Biochemist: The target is a PilZ domain-containing protein from Myxococcota, with this sequence: MTDARFHPRLRIHAHADIIGSEVVLARPLDDLSLGGCKFVGPAWEEAGQQVALVLSFPALSASLPLTGMVVRGGDEDMAIRFVHITDEQKGALRKHILDSQEAAGA

The starting nanobody, numbered sequentially along its chain, is: QVQLVESGGGMVQPGGSLRLSCAASGFTFSSAVMSWVRRAPGKGPEWVSTISEDGSITNYADSVKGRFTISRDNAKNTLYLQMNSLKPEDTALYYCAAWILSERSQHWGQGTQVTVSS

Co-folded model of the target and the binder:
């Protein structure tokens, strides 16, 4: 069993650039899964709004363009479901999530 | 020094076609995610399409899917948007936008006007 102290890891922050009715840059993600993502704080798009996202994983030097739809927006968060996701996009997303977890010593 | 110059806009009848180009300079073009964004009169920005650095991933807004095709030629540092079956609703100023991860920056061109008159 490998001692985590011998494998230093930086917490990887993922950010999104979001294009909907407004353009918002470098917004930190609160949650990220194969099906969607969430942002902390007041929503700036209405439910039903289609958005473009460019997810950025700076520690991996990787980005991933995705399409989403706002499914919930309120005073405390905004949730986006990924739509029209291709097998290639899903594979890349899974790889980036997994690599981020490994970098964090999971 | 980043420059994005759109061209190819103009006036066209409904059902017509146009091809937009965006000439890029001042950065490593092949390292940028590229988008087309449009702004209709009196409206906010509306995303149109996005293409990954190597061109392997493309995304389209539902309103243009099946009619528009985004592409890039990394040897010529040029982004393209082929627009077919144009509708009056497509009338807008079309911008080229670049996301450069290594610089954590976003850059926009000046836009090229597309007018579809019915």
């Amino acid at each position: 069993m490998t001692d985590a102290r011998f494998h230093p890891r930086l917490r990887i922050h993922a950010h999104a650039d979001i294009i909907g009715s407004e353009v918002v840059l470098a917004r930190p993600l609160d949650d990220l899964s194969l099906g969607g993502c969430k942002f902390v704080g007041p929503a700036w798009e209405e439910a039903g709004q289609q958005v473009a996202l460019v997810l950025s994983f700076p520690a991996l030097s990787a980005s991933l363009p995705l399409t989403g739809m706002v499914v919930r927006g309120g005073d405390e968060d905004m949730a986006i479901r990924f739509v029209h996701i291709t097998d290639e996009q899903k594979g890349a997303l899974r790889k980036h999530i997994l690599d981020s977890q490994e970098a964090a010593g999971a | 020094q980043v420059q994005l110059v759109e061209s190819g806009g103009g006036m066209v009848q409904p059902g017509g076609s146009l091809r937009l180009s965006c000439a890029a300079s001042g950065f490593t073009f092949s390292s940028a995610v590229m988008s087309w964004v449009r702004r209709a009169p009196g409206k906010g920005p509306e995303w149109v399409s996005t293409i990954s650095e190597d061109g392997s991933i493309t995304n389209y807004a539902d309103s243009v899917k099946g009619r528009f095709t985004i592409s890039r030629d990394n040897a010529k540092n040029t982004l393209y948007l082929q627009m077919n079956s144009l509708k009056p609703e497509d009338t807008a100023l079309y911008y080229c936008a670049a996301w450069i991860l290594s610089e954590r920056s976003q850059h926009w061109g000046q836009g090229t006007q597309v007018t579809v008159s019915s």

Structural biologist: All the structures and effects we discuss are computed predictions, not measurements, and real binding may differ.

Biochemist: What does S35M, in the binder's CDR1, do?

Structural biologist: It is expected to help. S35 only grazes I19, on a target strand, whereas methionine rests against it, so the longer, nonpolar side chain probably fills space that serine leaves open. Elsewhere, binder Q106 gains a hydrogen bond to target D17, and binder V33 shifts from target V54 to P65. This mutant becomes the incumbent, the design to beat.

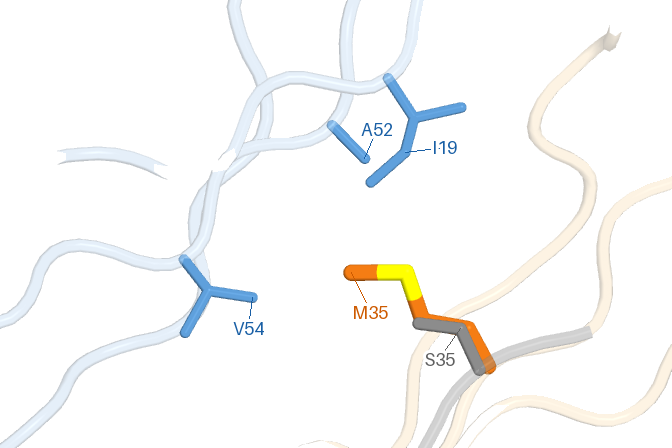
S35M beside target I19, A52 and V54, with the old side chain gray, the new one orange and target residues blue. The close-ups each come from a single predicted structure, whose polar contacts are dashed; the description keeps to bonds found in a majority of the models.

Biochemist: What about E53Q and S56T together, in CDR2?

Structural biologist: Predicted affinity is about the same. Q53 turns a faint contact with target S63 into a hydrogen bond, but T56 gives up serine's hydrogen bond to target E88, and binder I57 loses touch with E88 too. The pair alone can't tell us whether the effects cancel or are both small. Neither swap is kept.

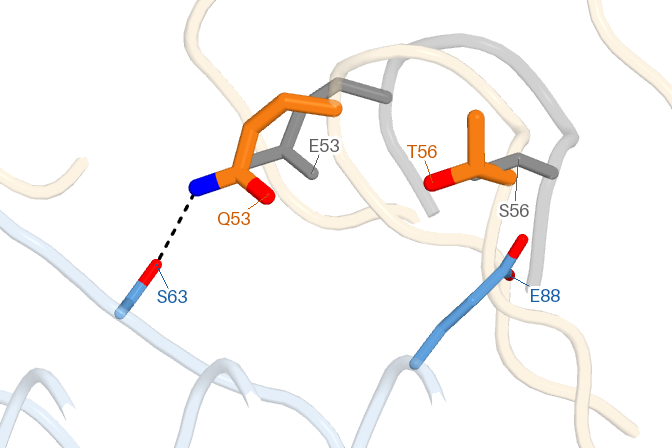
E53Q and S56T with target S63 and E88.

Biochemist: How does Q106E, in CDR3, fare?

Structural biologist: It is expected to hurt badly. Q106 hydrogen-bonds to target D17 and lies against target L25, while the mutant has no reliable placement on the target. Glutamate is nearly the same shape, but it replaces a hydrogen-bond donor with a negative charge beside an aspartate, so repulsion is a likely cause.

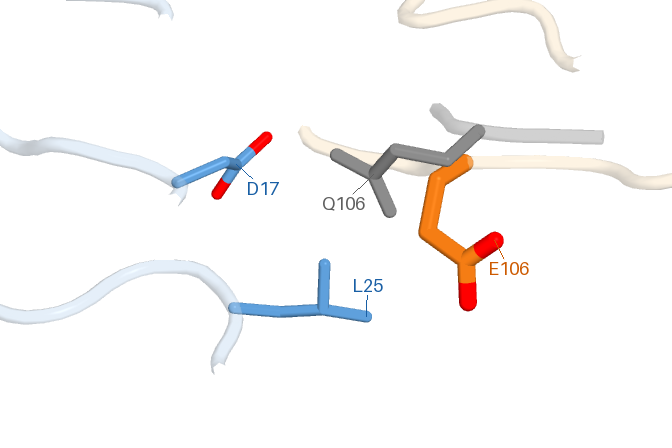
Q106E with target D17 and L25.

Biochemist: And W99Y, in the same loop?

Structural biologist: Predicted affinity is far lower. W99 hydrogen-bonds to target D17 and spreads across D17, I19 and V54. With tyrosine, the binding arrangement becomes uncertain. Perhaps its smaller ring and differently placed donor cannot reach the aspartate while covering that surface.

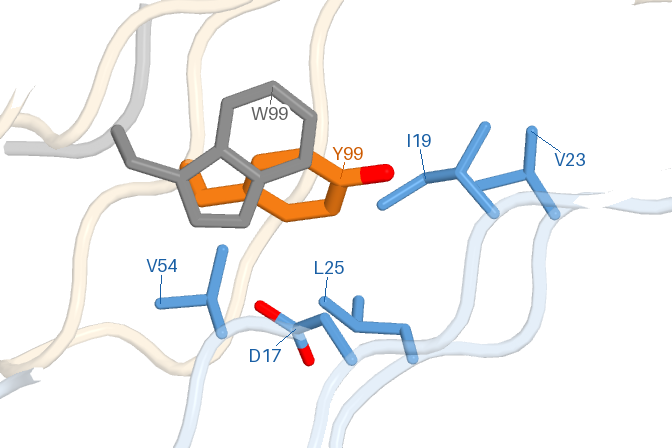
W99Y among target D17, I19, V23, L25 and V54.

Biochemist: What does E53Q do alone?

Structural biologist: It is predicted to be harmless, with no real gain. The hydrogen bond to target S63 appears again, and binder I57 again loses contact with target E88. An added hydrogen bond need not improve a design, and the incumbent stays.

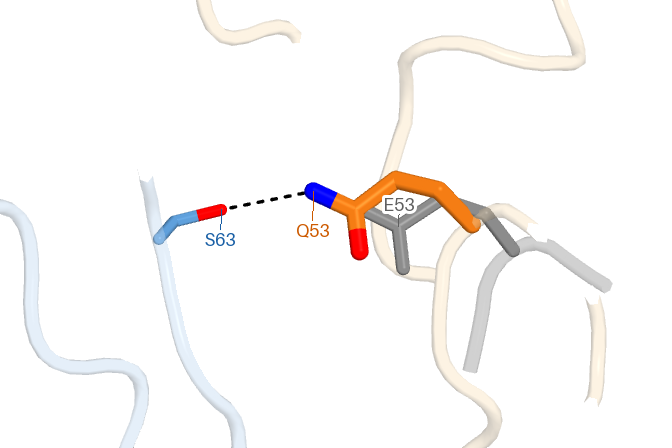
E53Q beside target S63.

Biochemist: Suppose E53Q is combined with Q106E.

Structural biologist: That mutant is predicted to be very harmful. It has no dependable bound position, so I can't describe new contacts. Since E53Q alone is neutral and Q106E alone is damaging, the likely culprit is again an acid replacing the amide that bonds to target D17.

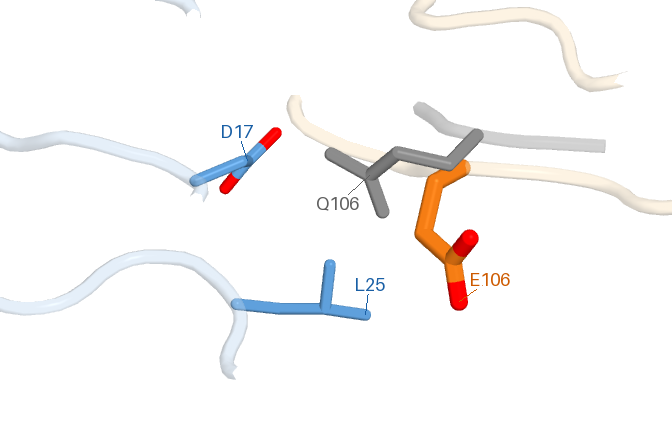
The Q106E swap of this pair, with target D17 and L25.

Biochemist: And S56T with W99Y?

Structural biologist: Predicted affinity drops sharply. In the incumbent, S56 bonds to target E88 and W99 to target D17, but this mutant can't be placed with any certainty. It resembles W99Y alone, which suggests that replacing the tryptophan is enough to explain the loss.

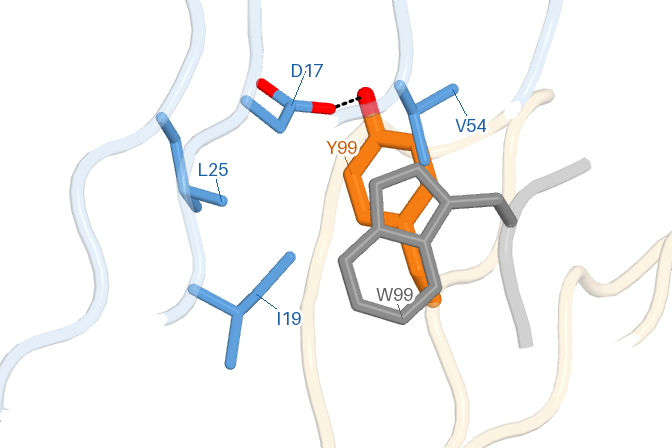
The W99Y swap of this pair, with target D17, I19, L25 and V54.

Biochemist: What about S56T by itself?

Structural biologist: It is expected to make little difference. Threonine loses the hydrogen bond to E88, on a target helix, and finds no lasting contact of its own. Binder I57 also parts from E88, so those interactions appear dispensable. The incumbent still carries only S35M.

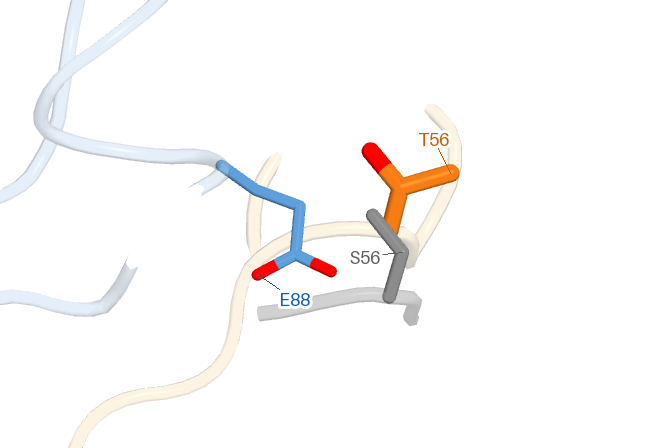
S56T beside target E88.

Biochemist: How does E53L compare with the incumbent?

Structural biologist: Its predicted affinity is much lower. E53 only brushes target S63, yet leucine leaves the complex without a trustworthy arrangement. So light a contact doesn't explain the loss. Because glutamate and glutamine are both accepted, the site may need a polar side chain.

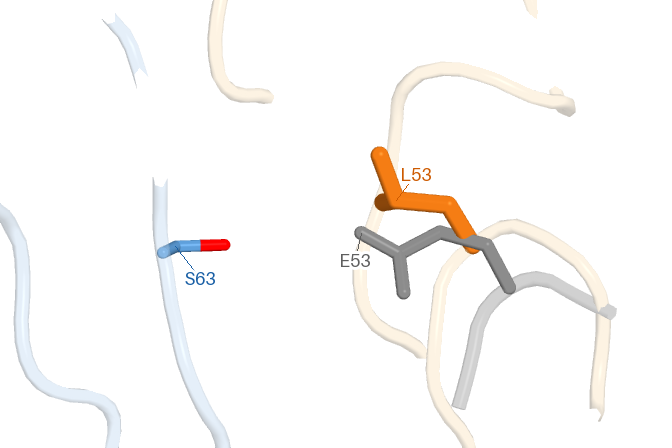
E53L beside target S63.

Biochemist: What happens with W99K and L101N together, in CDR3?

Structural biologist: They are expected to help greatly. K99 gives up tryptophan's contacts with target I19 and V54, but replaces the hydrogen bond to target D17 with a salt bridge. N101 stays against target S61 and A62, as leucine does, and adds a hydrogen bond to the S61 backbone. Binder V33 and M35 now cover target V54, and binder I57 meets target P65.

Charge pairing and the new hydrogen bond plausibly outweigh the lost aromatic surface, though this mutant can't divide the credit. Both swaps join S35M in the incumbent.

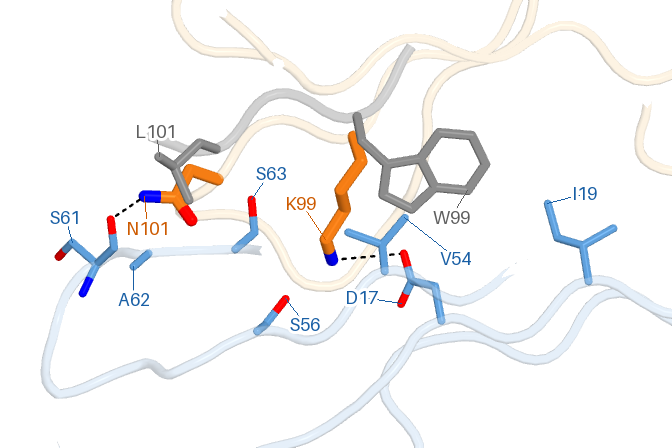
W99K and L101N with target D17, I19, V54, S56, S61, A62 and S63.

Biochemist: What does S105Y do, further along that loop?

Structural biologist: It is predicted to be very harmful. S105 just skims target L25, and with tyrosine no convincing complex emerges. There is little contact to lose, so my inference is that the large ring crowds the interface or disturbs the loop.

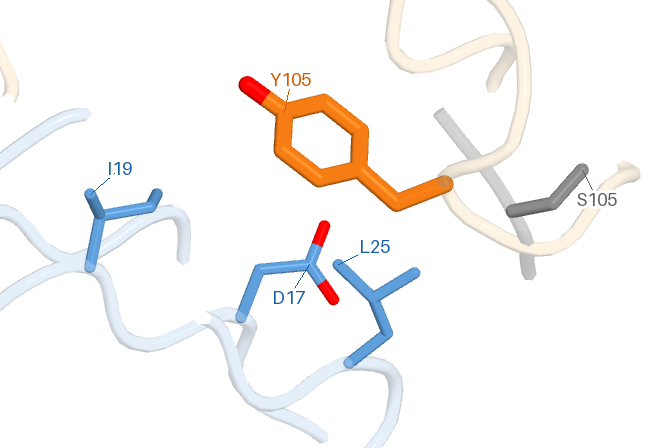
S105Y with target D17, I19 and L25.

Biochemist: And lengthening the amide with N101Q?

Structural biologist: Predicted affinity hardly moves. Glutamine still touches target S61, but loses the hydrogen bond to its backbone and the contact with target A62. That particular bond therefore seems inessential. The incumbent keeps N101.

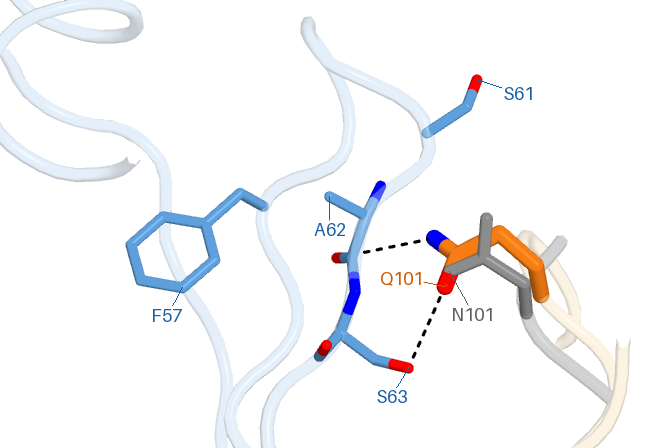
N101Q with target F57, S61, A62 and S63.

Biochemist: How about K99Y?

Structural biologist: That swap is expected to hurt severely. It removes the charge that pairs with target D17, and the binder's position becomes unreliable. Tyrosine does poorly whether it replaces tryptophan or lysine, so a ring with a hydrogen-bond donor is apparently not enough here.

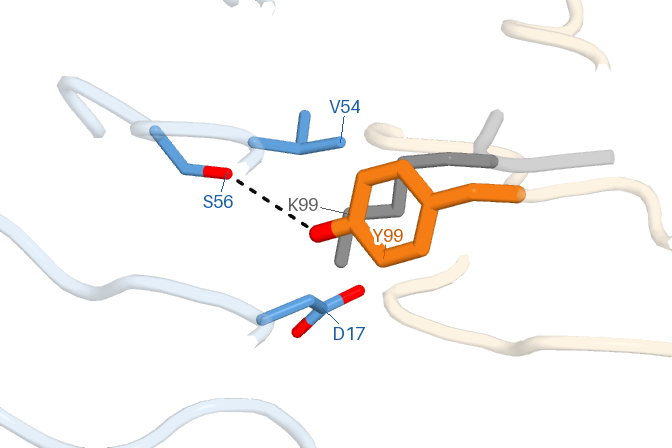
K99Y with target D17, V54 and S56.

Biochemist: Back in CDR2, what comes of S52G?

Structural biologist: It is predicted to be harmless. Serine sits against target P65, and glycine scarcely reaches it, which suggests that this side chain contributes little. With nothing gained, the incumbent is unchanged.

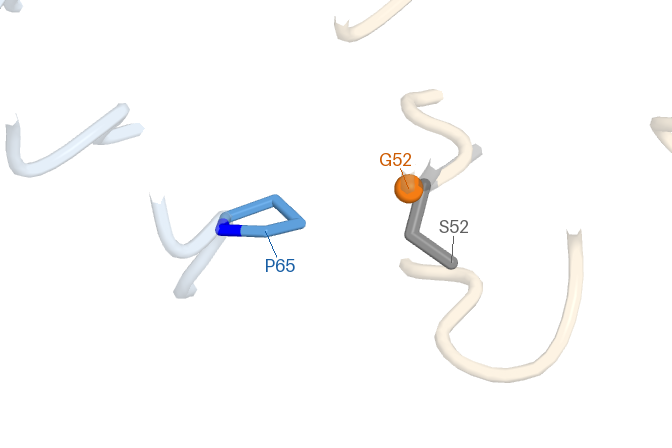
S52G beside target P65.

Biochemist: And S52E at the same spot?

Structural biologist: Predicted affinity is far lower. In place of serine's contact with target P65, there is no credible bound structure to inspect. Serine and glycine both fit, so space beside the proline is probably too tight for glutamate, although burying its charge could also be costly.

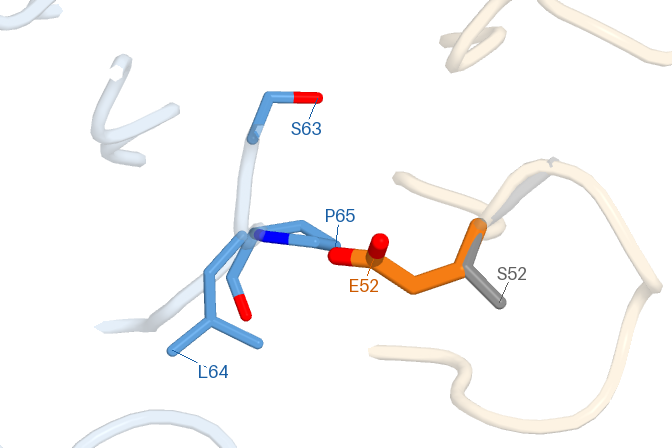
S52E laid onto the earlier design's pose, with target S63, L64 and P65.

Biochemist: What does E53Q do now that the incumbent has K99 and N101?

Structural biologist: Here it is predicted to be helpful. Where glutamate only grazes target S63, glutamine hydrogen-bonds to its backbone. Binder N101 trades its bond to target S61 for one from its own backbone to S63, binder V33 also reaches S63, and K99 picks up target V54. Binder M35 and I57 lose their contacts with target V54 and P65, respectively.

The same swap is neutral in the earlier background, so its value may depend on the altered CDR3 letting the loops gather around S63. E53Q joins the incumbent.

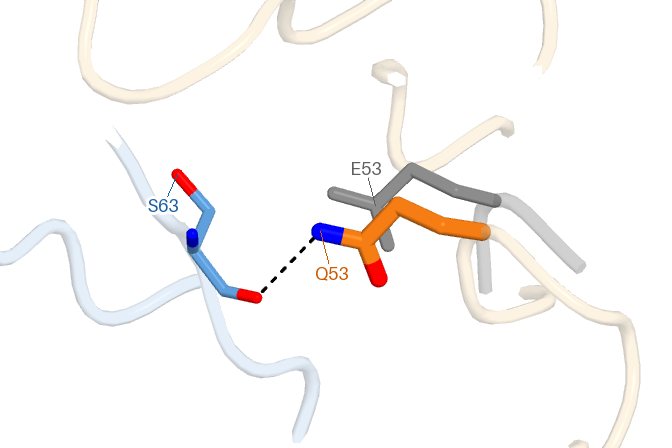
E53Q next to target S63.

Biochemist: What if tryptophan returns, with K99W?

Structural biologist: It is expected to hurt a great deal. Tryptophan recovers its hydrogen bond to target D17 and lies across I19 and V54, and binder R104 reaches target H15. But the salt bridge is gone, as are the links from binder V33, Q53 and N101 to target S63. This isolates lysine's importance in the present background, probably both for its charge and for how it lets the neighboring loops settle. K99 stays.

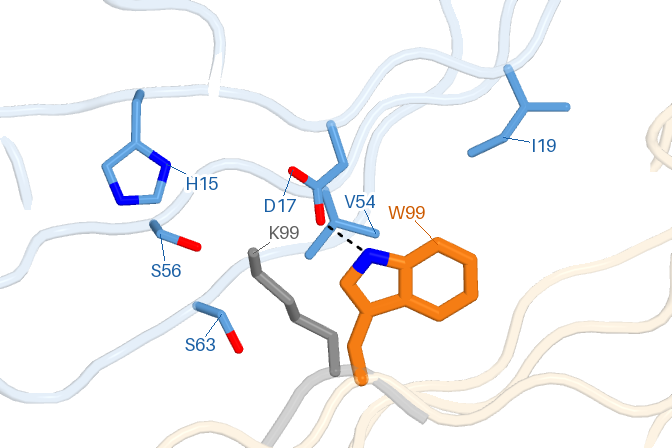
K99W with target H15, D17, I19, V54, S56 and S63.

Biochemist: How does S102V, in CDR3, turn out?

Structural biologist: Predicted affinity is essentially unchanged. S102 touches target S61 and bonds through its backbone to target H15. Valine loses that bond but nestles among target S56, P58, S61 and A62, while binder V33 lets go of target S63. Broader packing may simply balance the losses, and the swap isn't kept.

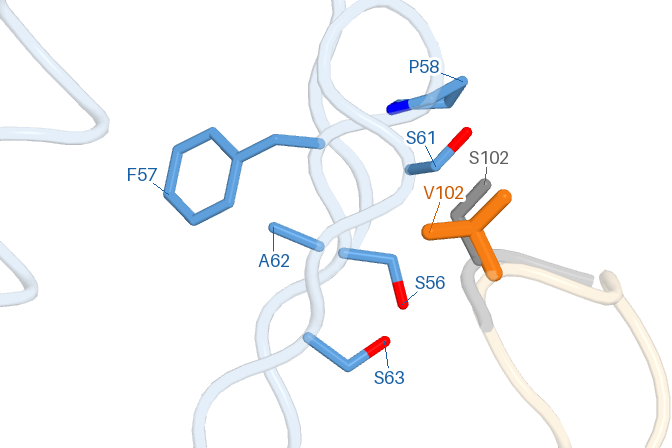
S102V with target S56, F57, P58, S61, A62 and S63.

Biochemist: And S102G?

Structural biologist: It is predicted to be harmful. Glycine also lacks the bond to target H15, and it hardly reaches target S61. Binder N101 switches its hydrogen bonding from target S63 back to S61. Unlike valine, glycine offers no packing in return, and it may loosen the loop. S102 stays.

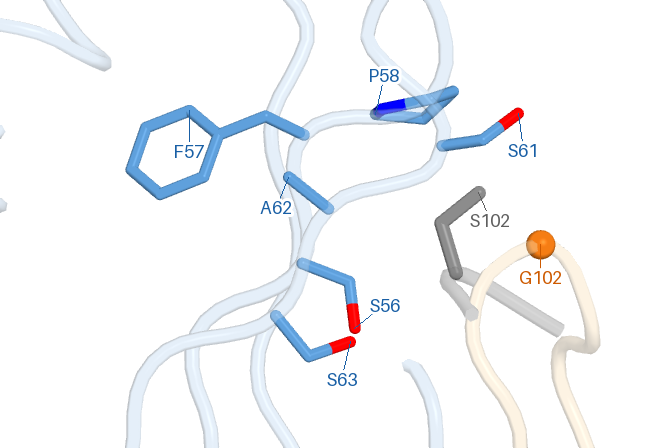
S102G with target S56, F57, P58, S61, A62 and S63.

Biochemist: Which design comes out best overall?

Structural biologist: The incumbent carrying S35M, E53Q, W99K and L101N. Its predicted affinity is far higher than the starting nanobody's, and its interface is modelled with confidence. Its sequence is: QVQLVESGGGMVQPGGSLRLSCAASGFTFSSAVMMWVRRAPGKGPEWVSTISQDGSITNYADSVKGRFTISRDNAKNTLYLQMNSLKPEDTALYYCAAKINSERSQHWGQGTQVTVSS

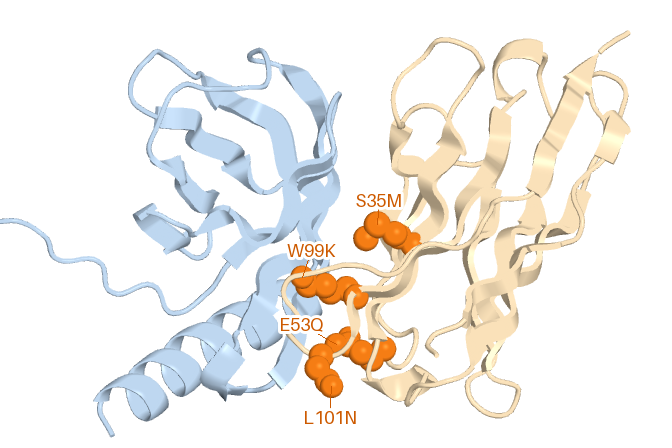
The whole final complex, with the target pale blue, the binder pale orange and side chains that differ from the start as orange spheres.

Biochemist: So what does this target want from a binder?

Structural biologist: The predictions favor a positive charge and a neutral donor around target D17, supplied by binder K99 and Q106. They favor nonpolar cover for target I19, from methionine at binder position 35 alongside framework W47, which no swap tests. At target S63 they favor hydrogen bonds from binder Q53 and the backbone of N101, though Q53 helps only once K99 and N101 are present. Position 101 accepts either amide in the background where they are compared, and 102 does better with serine or valine than with glycine.

They also favor keeping binder position 52 small and leaving serine at 105, while 56 takes serine or threonine. The binder residues to avoid are glutamate at 52 or 106, leucine at 53, tyrosine at 99 or 105, and a return to tryptophan at 99.